User: My starting design is a 64-residue minibinder against a stress-response A/B barrel domain-containing protein from Gammaproteobacteria.

Target: MQKFLQILLLTGLFFTAFGAQAQTDQRVSHVVVVWLKEPGNVQMREKFIEASRALETVPGVISRHVSAVIPSERPKVDDTFDVAVTVTFKNVAALKKYMKSHKHKNMLKDKLKPLVNRVVVYNFGNQ

Starting binder: QPSFEDDEFEFMEESRRRNGGQLATAVVFDFTNDEEFEATFYSYYGPRRRRRRRYPLDDAYAWA

The predicted pose of the binder on its target:
Amino acid sequence: MQKFLQILLLTGLFFTAFGAQAQTDQRVSHVVVVWLKEPGNVQMREKFIEASRALETVPGVISRHVSAVIPSERPKVDDTFDVAVTVTFKNVAALKKYMKSHKHKNMLKDKLKPLVNRVVVYNFGNQ
Amino acid sequence: QPSFEDDEFEFMEESRRRNGGQLATAVVFDFTNDEEFEATFYSYYGPRRRRRRRYPLDDAYAWA
């Protein structure tokens, strides 16, 4: 009886640990690369970066970073953009809620879109 | 005509469905036109998929 209970406890702990490992990270990355209307213009880059910081406080954002490009001497490294943003969300539902939020939509329309020529957005993650 | 937001969410969901629930998409936005923007959607599951559409400038709310 007691050895049977010990085996069940060990087996249960093993399955619980294995199950927790299998239910893994659902985080979603949202990466935005931006070409401004005046390529390389420092004041326009700063204007984008400053306006963009308001989106750090939108619900569901785990982390957000926005910065100017770092120039590269390596030919295969694309340094032709002006500004890039990295955003991490708990899951896809949080990303969708961020995109739909009034704060995000209003910031885009009023402050960010008027500065921009081209954008590339990458969304990726485990589900 | 569907909005950009509707098309983006539909494209993301289809891509996830085809990729076993994993998200792997990109969107390229071109805002150089004064009346419309162009968006090109990419999915990186299986055969690469690409869809390009134009939208009124007011629809561009889902990329920052």

How does it sit?

Model: Every structure and binding outcome here comes from computation, not measurement. The binder's first strand pairs with a target strand, the backbones of binder Leu23, Thr25, Val27 and Phe29 hydrogen-bonding to target Gly125, Asn123, Val121 and Val119. Its first helix rests Phe9 against target Lys96, Met99 and Lys100, while its tail tucks Trp63 among mostly hydrophobic residues.

User: Would mutating binder Arg16 to Glu disrupt binding?

Model: Yes, predicted binding is severely disrupted. Arg16, in the helix, lies against target Val92 and Gln127, near the like-charged Lys96. Reversing the charge looks attractive, yet the mutant has no reliable pose. Perhaps glutamate offers that valine too little nonpolar surface. The start remains the running best.

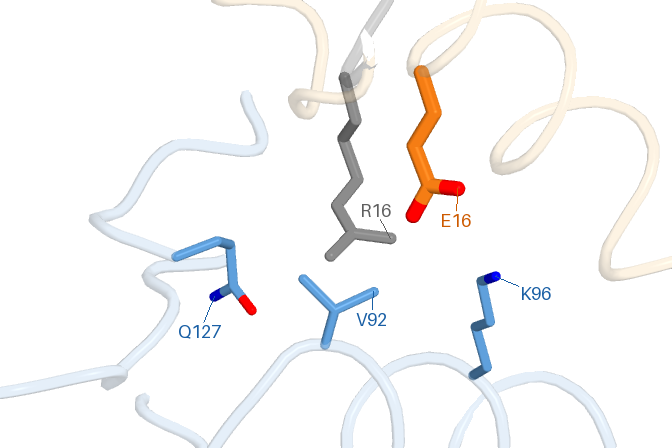
Arg16 (gray) to Glu (orange), overlaid on the earlier pose, with target Val92, Lys96 and Gln127 (blue). These views use one predicted model apiece and draw its polar contacts as dashes; only those that persist from model to model count as bonds in the text.

User: Is Glu8 to Tyr a gain, a loss or neutral for binding?

Model: A predicted gain. From the helix, glutamate only grazes target Met99 and Asn123. Tyrosine packs against the first and hydrogen-bonds to the second, so a ring with a polar tip seems to suit this mixed surface. Tyr8 carries forward.

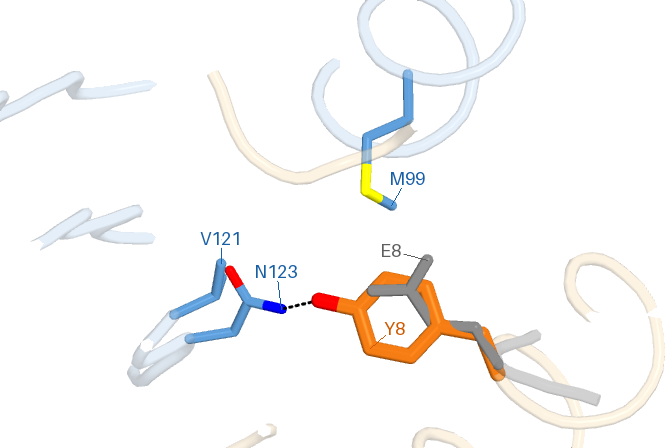
Glu8 to Tyr, with target Met99, Val121 and Asn123.

User: Does Gln22 to Leu increase affinity?

Model: No, predicted affinity is about unchanged. This strand residue goes from brushing target Gly125 and Asn126 to resting on Asn126, without evident benefit. Gln22 stays.

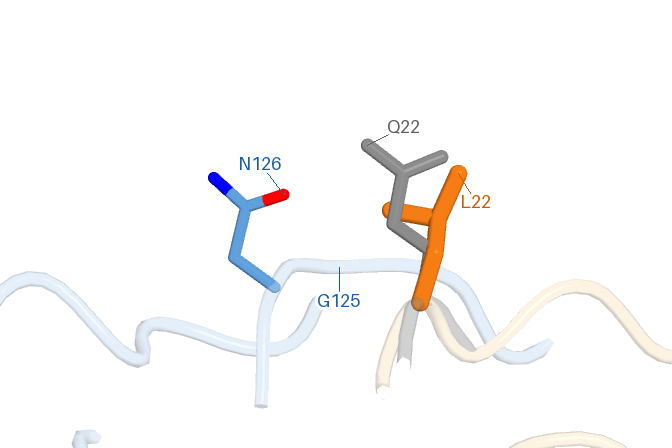
Gln22 to Leu, with target Gly125 and Asn126.

User: Would Leu23 to Arg tighten or loosen the grip?

Model: Loosen it, by prediction. Leucine packs against target Asn123 and Phe124. Arginine hardly reaches them, and the backbone bond to target Gly125 disappears. A charged side chain probably seats this end of the strand poorly, and Leu23 stays.

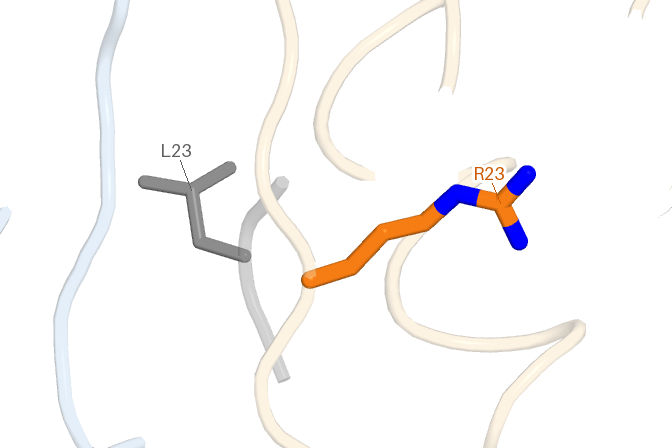
Leu23 to Arg, with the old binder overlaid on the new pose.

User: How does Phe29 to Leu fare against the running best?

Model: It is predicted to fare better. Leucine keeps the strand's backbone bond and packing with target Val119 but gives up Val121. Among other shifts, binder Met12, Ala60 and Tyr61 gain contacts with target Asn123, Lys113 and Leu108, respectively. The smaller side chain may let helix and tail settle closer. Leu29 is kept.

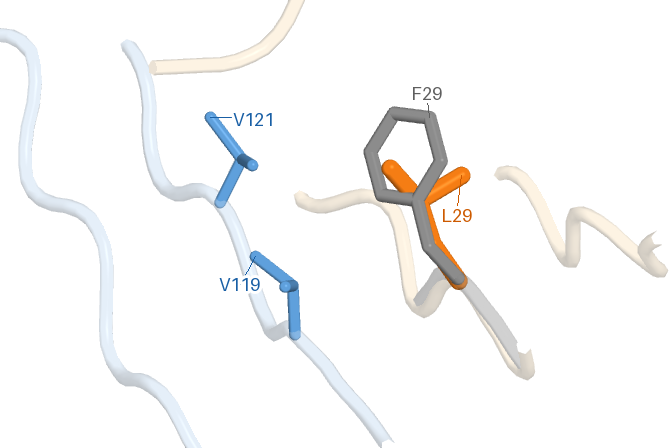
Phe29 to Leu, with target Val119 and Val121.

User: Would Leu29 to Tyr disrupt binding?

Model: Yes, modelled binding weakens. The ring recovers target Val121, and some contacts form elsewhere, but those just gained by binder Met12, Ala60 and Tyr61 vanish. This supports the idea that aromatic bulk here hinders neighboring packing. Leu29 remains.

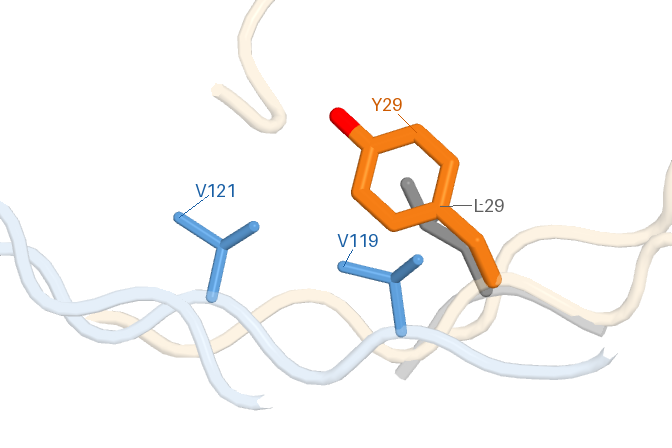
Leu29 to Tyr, with target Val119 and Val121.

User: Label Gly21 to Ala, Ala26 to Gly and Phe31 to Tyr together: gain, loss or neutral?

Model: A large predicted loss. Beforehand, Gly21 in a loop skims target Gln127, Ala26 in the strand meets target Tyr122, and Phe31 just beyond lies against target Lys113, Val116 and Asn117. The mutant cannot be placed reliably, and no single mutation can be blamed. None is kept.

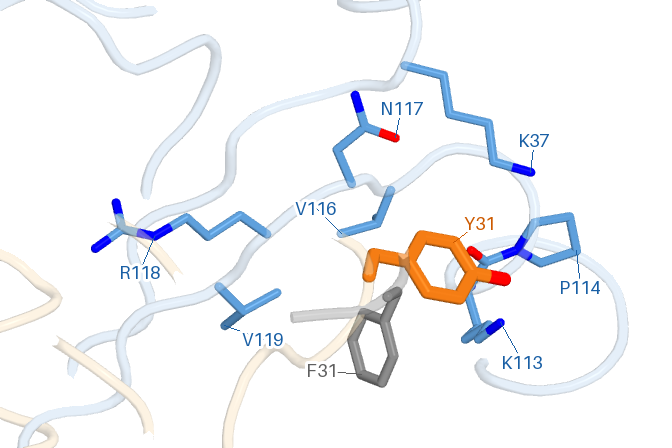
Phe31 to Tyr, overlaid on the earlier pose, near target Lys113, Val116 and Asn117.

User: Is Leu23 to Phe a gain-of-affinity mutation?

Model: No, computed affinity is much the same. The ring preserves leucine's contacts and adds packing with target Val28, Val92 and Gly125, while contacts elsewhere come and go. There appears to be room for bulk but little reward, so Leu23 stays.

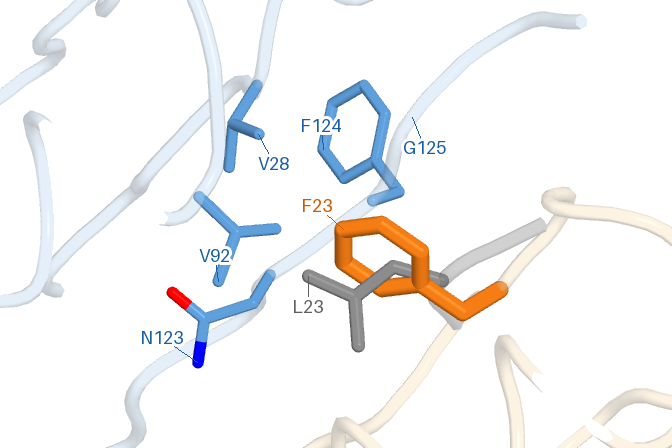
Leu23 to Phe, with target Val28, Val92, Asn123, Phe124 and Gly125.

User: Would Val27 to Trp, Ala62 to Tyr and Trp63 to Met tighten or loosen the grip?

Model: Loosen it greatly, in the prediction. Binder position 27 loses its backbone bond to target Val121. Trp63 had packed against target Val32, Leu108, Lys113 and Val119 and bonded through its backbone to His30; methionine meets target Met99 instead. Tyr62 reaches target Lys105. Damage to either strand or tail could explain the loss, and all three are dropped.

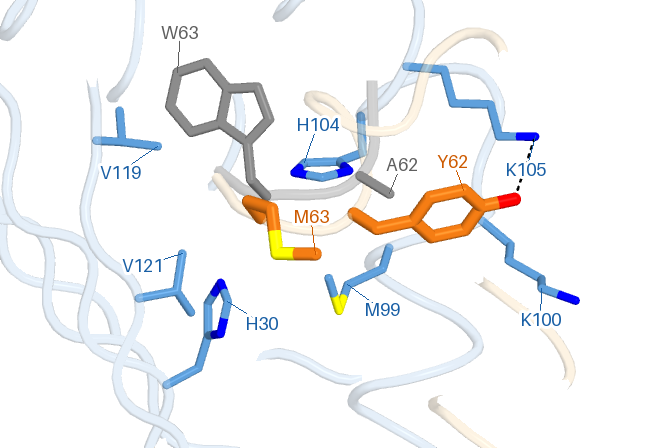
Trp63 to Met and Ala62 to Tyr, near target His30, Met99, Lys105 and Val119.

User: How does the mutant combining Arg16 to Ile, Val27 to Ile and Leu57 to Met compare with the running best?

Model: It is expected to bind better. Ile16 still touches target Val92 and Gln127, now without a positive charge, and binder Met12 joins it on that valine. Ile27 keeps the backbone bond to target Val121. In the tail, Met57 leans on target Lys113, which leucine scarcely reached. All three carry forward, though this mutant cannot apportion the credit.

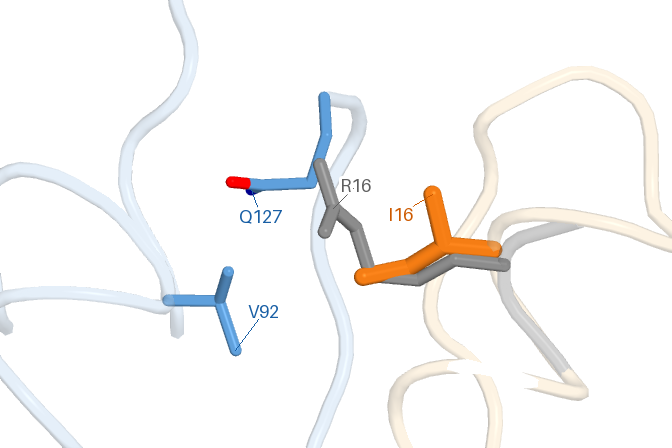
Arg16 to Ile, with target Val92 and Gln127.

User: Would Thr25 to Leu disrupt binding?

Model: No, predicted binding looks undisturbed. Both residues hold target Asn123 through the strand backbone, which probably makes the side chain secondary. Thr25 stays.

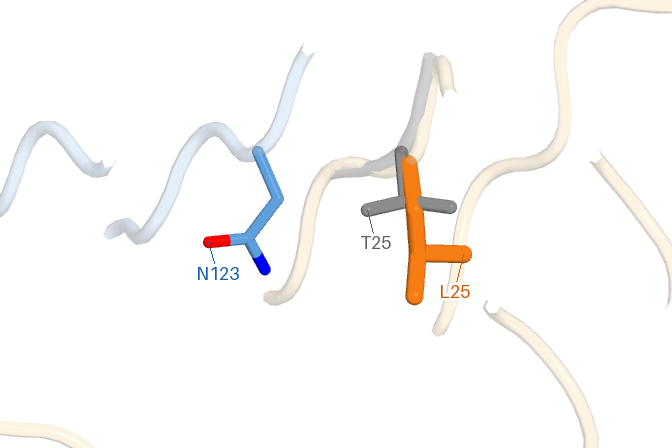
Thr25 to Leu, with target Asn123.

User: Is returning Met57 to Leu a gain, a loss or neutral?

Model: Neutral, as computed. Packing against target Lys113 fades, while binder Tyr61 regains target Lys105. The earlier improvement therefore probably comes from Ile16, Ile27 or both. The running best retains Met57.

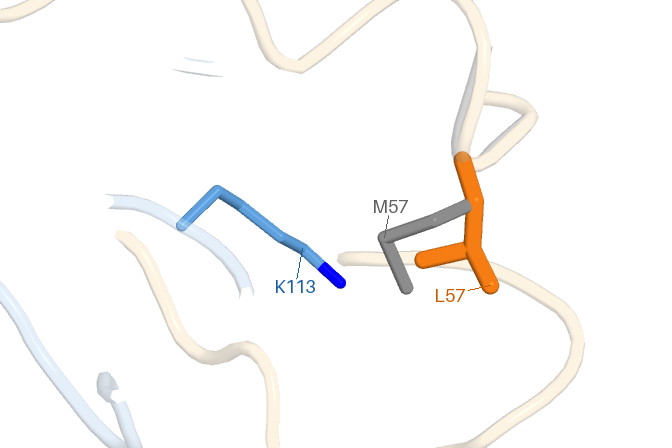
Met57 to Leu, with target Lys113.

User: Do Tyr8 to Ser, Tyr61 to Phe and Ala64 to Ser together raise affinity?

Model: No, they sharply reduce predicted affinity. In the running best, Tyr8 bridges target Met99 and Asn123, Tyr61 lies on target Leu108, Lys109 and Lys113, and Ala64's backbone bonds to target Arg64, Tyr98 and His104. Losing Tyr8's ring plausibly hurts, but the mutations are not separated and no dependable pose emerges. None is kept.

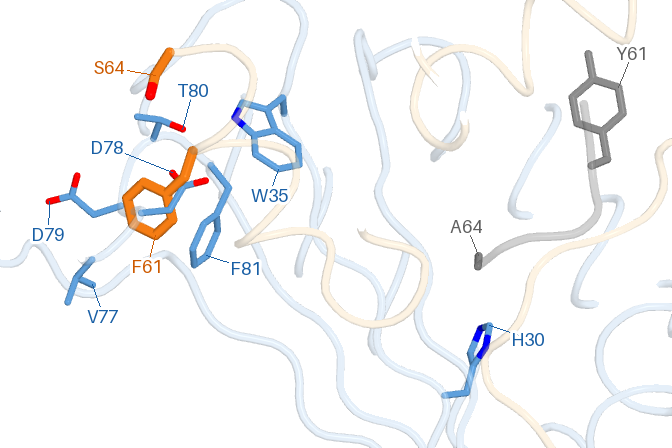
Ala64 to Ser and Tyr61 to Phe, overlaid on the earlier pose, near target His30, Trp35, Asp78 and Phe81.

User: Would Asp30 to Glu tighten or loosen the grip?

Model: Neither, the prediction suggests. Aspartate, on the strand, skims target Asn117. The longer glutamate reaches target Arg118, but binder Thr32 loses target Asn117, perhaps an even trade. Asp30 stays.

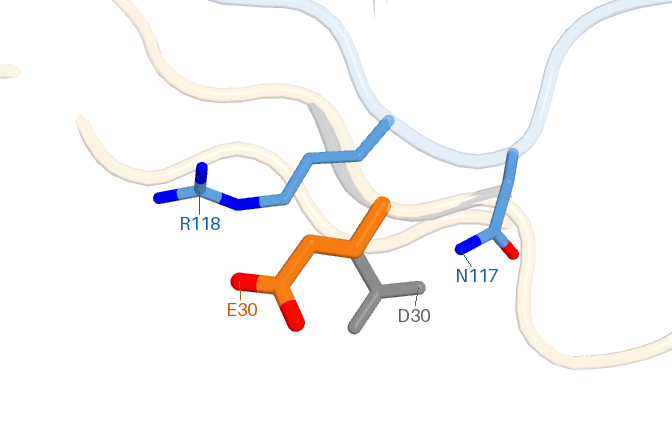
Asp30 to Glu, with target Asn117 and Arg118.

User: Briefly, how do Glu5 to Leu, Val28 to Asp and Ala64 to Arg fare together?

Model: Far worse, by prediction. They remove the helix's salt bridge to target Lys105, put a charge where binder Val28 meets target Val120, and enlarge the terminal residue beside target Leu108. Any of these could matter, and there is no trustworthy pose to consult. All are dropped.

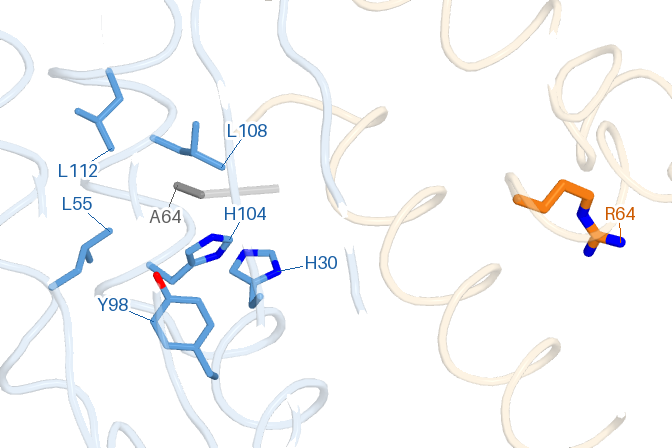
Ala64 to Arg, overlaid on the earlier pose, near target His30, Tyr98, His104 and Leu108.

User: Would Thr25 to Gly disrupt binding?

Model: No, modelled binding holds about steady. Glycine loses the backbone bond to target Asn123 and only brushes that stretch of strand. The contacts do not explain why this costs so little. Thr25 remains.

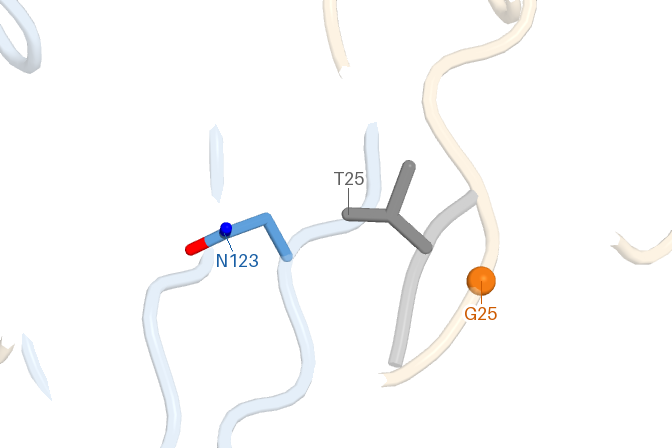
Thr25 to Gly, with target Asn123.

User: Gain, loss or neutral for Phe9 to Leu, Glu13 to Met and Ala62 to Gln?

Model: A heavy predicted loss. The helix gives up both the ring covering target Lys96, Met99 and Lys100 and Glu13's salt bridge to that Lys96. The tail gains bulk where Ala62 grazed target Met99, His104 and Leu108. No credible pose results, and the cause cannot be isolated. The running best stands.

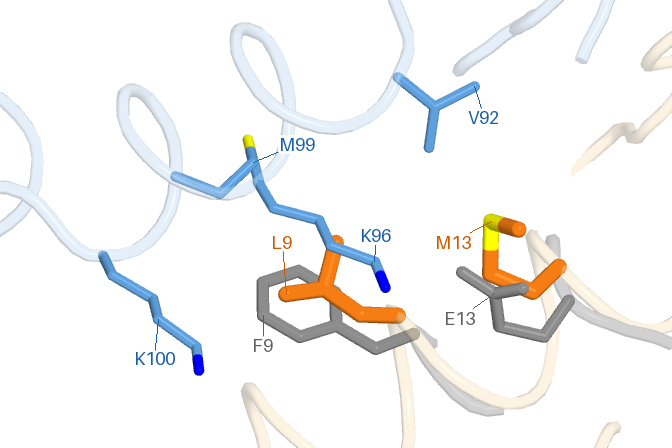
Phe9 to Leu and Glu13 to Met, with target Val92, Lys96, Met99 and Lys100.

User: Does Leu23 to Trp improve affinity?

Model: No, expected affinity barely moves. Tryptophan keeps the backbone bond and spreads its packing to target Gly125 and Asn126. Binder Glu5 and Tyr8 gain contacts while Phe9, Glu13 and Ile16 lose some, possibly cancelling the benefit. Leu23 stays.

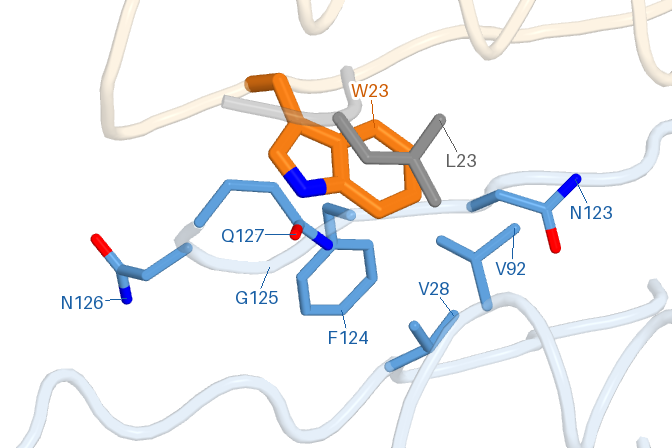
Leu23 to Trp, near target Val28, Asn123, Phe124, Gly125 and Asn126.

User: Would Glu5 to Pro, Ala24 to Leu and Ala26 to Leu tighten or loosen the grip?

Model: The predicted grip is far looser. Glu5 had paired with target Lys105, Ala24 skimmed target Asn123 and Phe124, and Ala26 rested on target Tyr122. Proline cannot form the salt bridge, and the leucines might crowd the strand, but without a reliable pose these are guesses. None is kept.

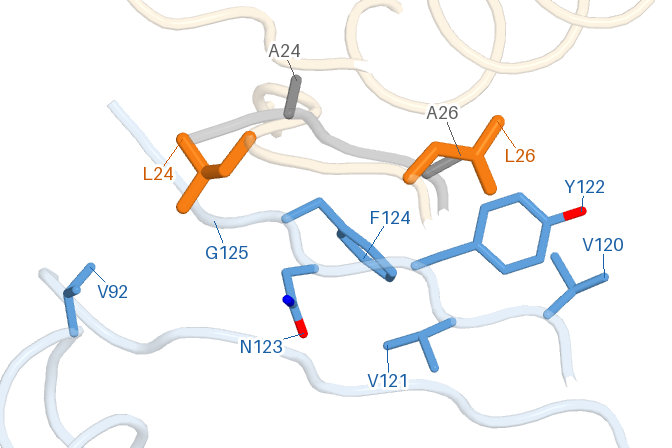
Ala26 to Leu and Ala24 to Leu, overlaid on the earlier pose, near target Tyr122, Asn123 and Phe124.

User: Which design is best overall?

Model: The one carrying Glu8 to Tyr, Arg16 to Ile, Val27 to Ile, Phe29 to Leu and Leu57 to Met. It is predicted to bind far better than the start, with a confidently modelled interface.

Final binder: QPSFEDDYFEFMEESIRRNGGQLATAIVLDFTNDEEFEATFYSYYGPRRRRRRRYPMDDAYAWA

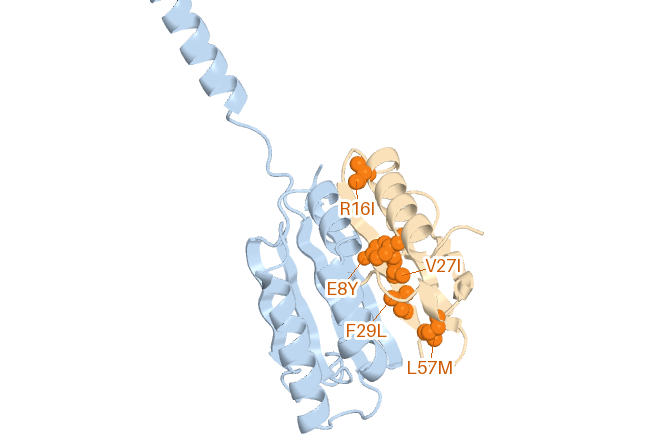
The final complex, with the target pale blue, the binder pale orange and the mutated side chains as orange spheres.

User: What does this target want from a binder?

Model: The predictions favor a strand paired along target Val119 to Gly125, supported by a helix and a tail. The clearest preferences are tyrosine at binder position 8, reaching target Met99 and Asn123, and leucine rather than an aromatic at binder position 29. Position 23 suits a hydrophobic residue, with leucine sufficient. Isoleucines at 16 and 27 are favored together, while 22, 25, 30 and 57 tolerate the mutations tried.

Binder Phe9, Phe31, Tyr61 and Trp63 supply aromatic packing, Glu5 and Glu13 pair with target lysines, Ala26 and Val28 add nonpolar strand contacts, and Ala64 anchors the tail through its backbone. These look worth preserving, although they change only in combined mutants. The predictions argue directly against glutamate at 16, arginine at 23, and phenylalanine or tyrosine at 29.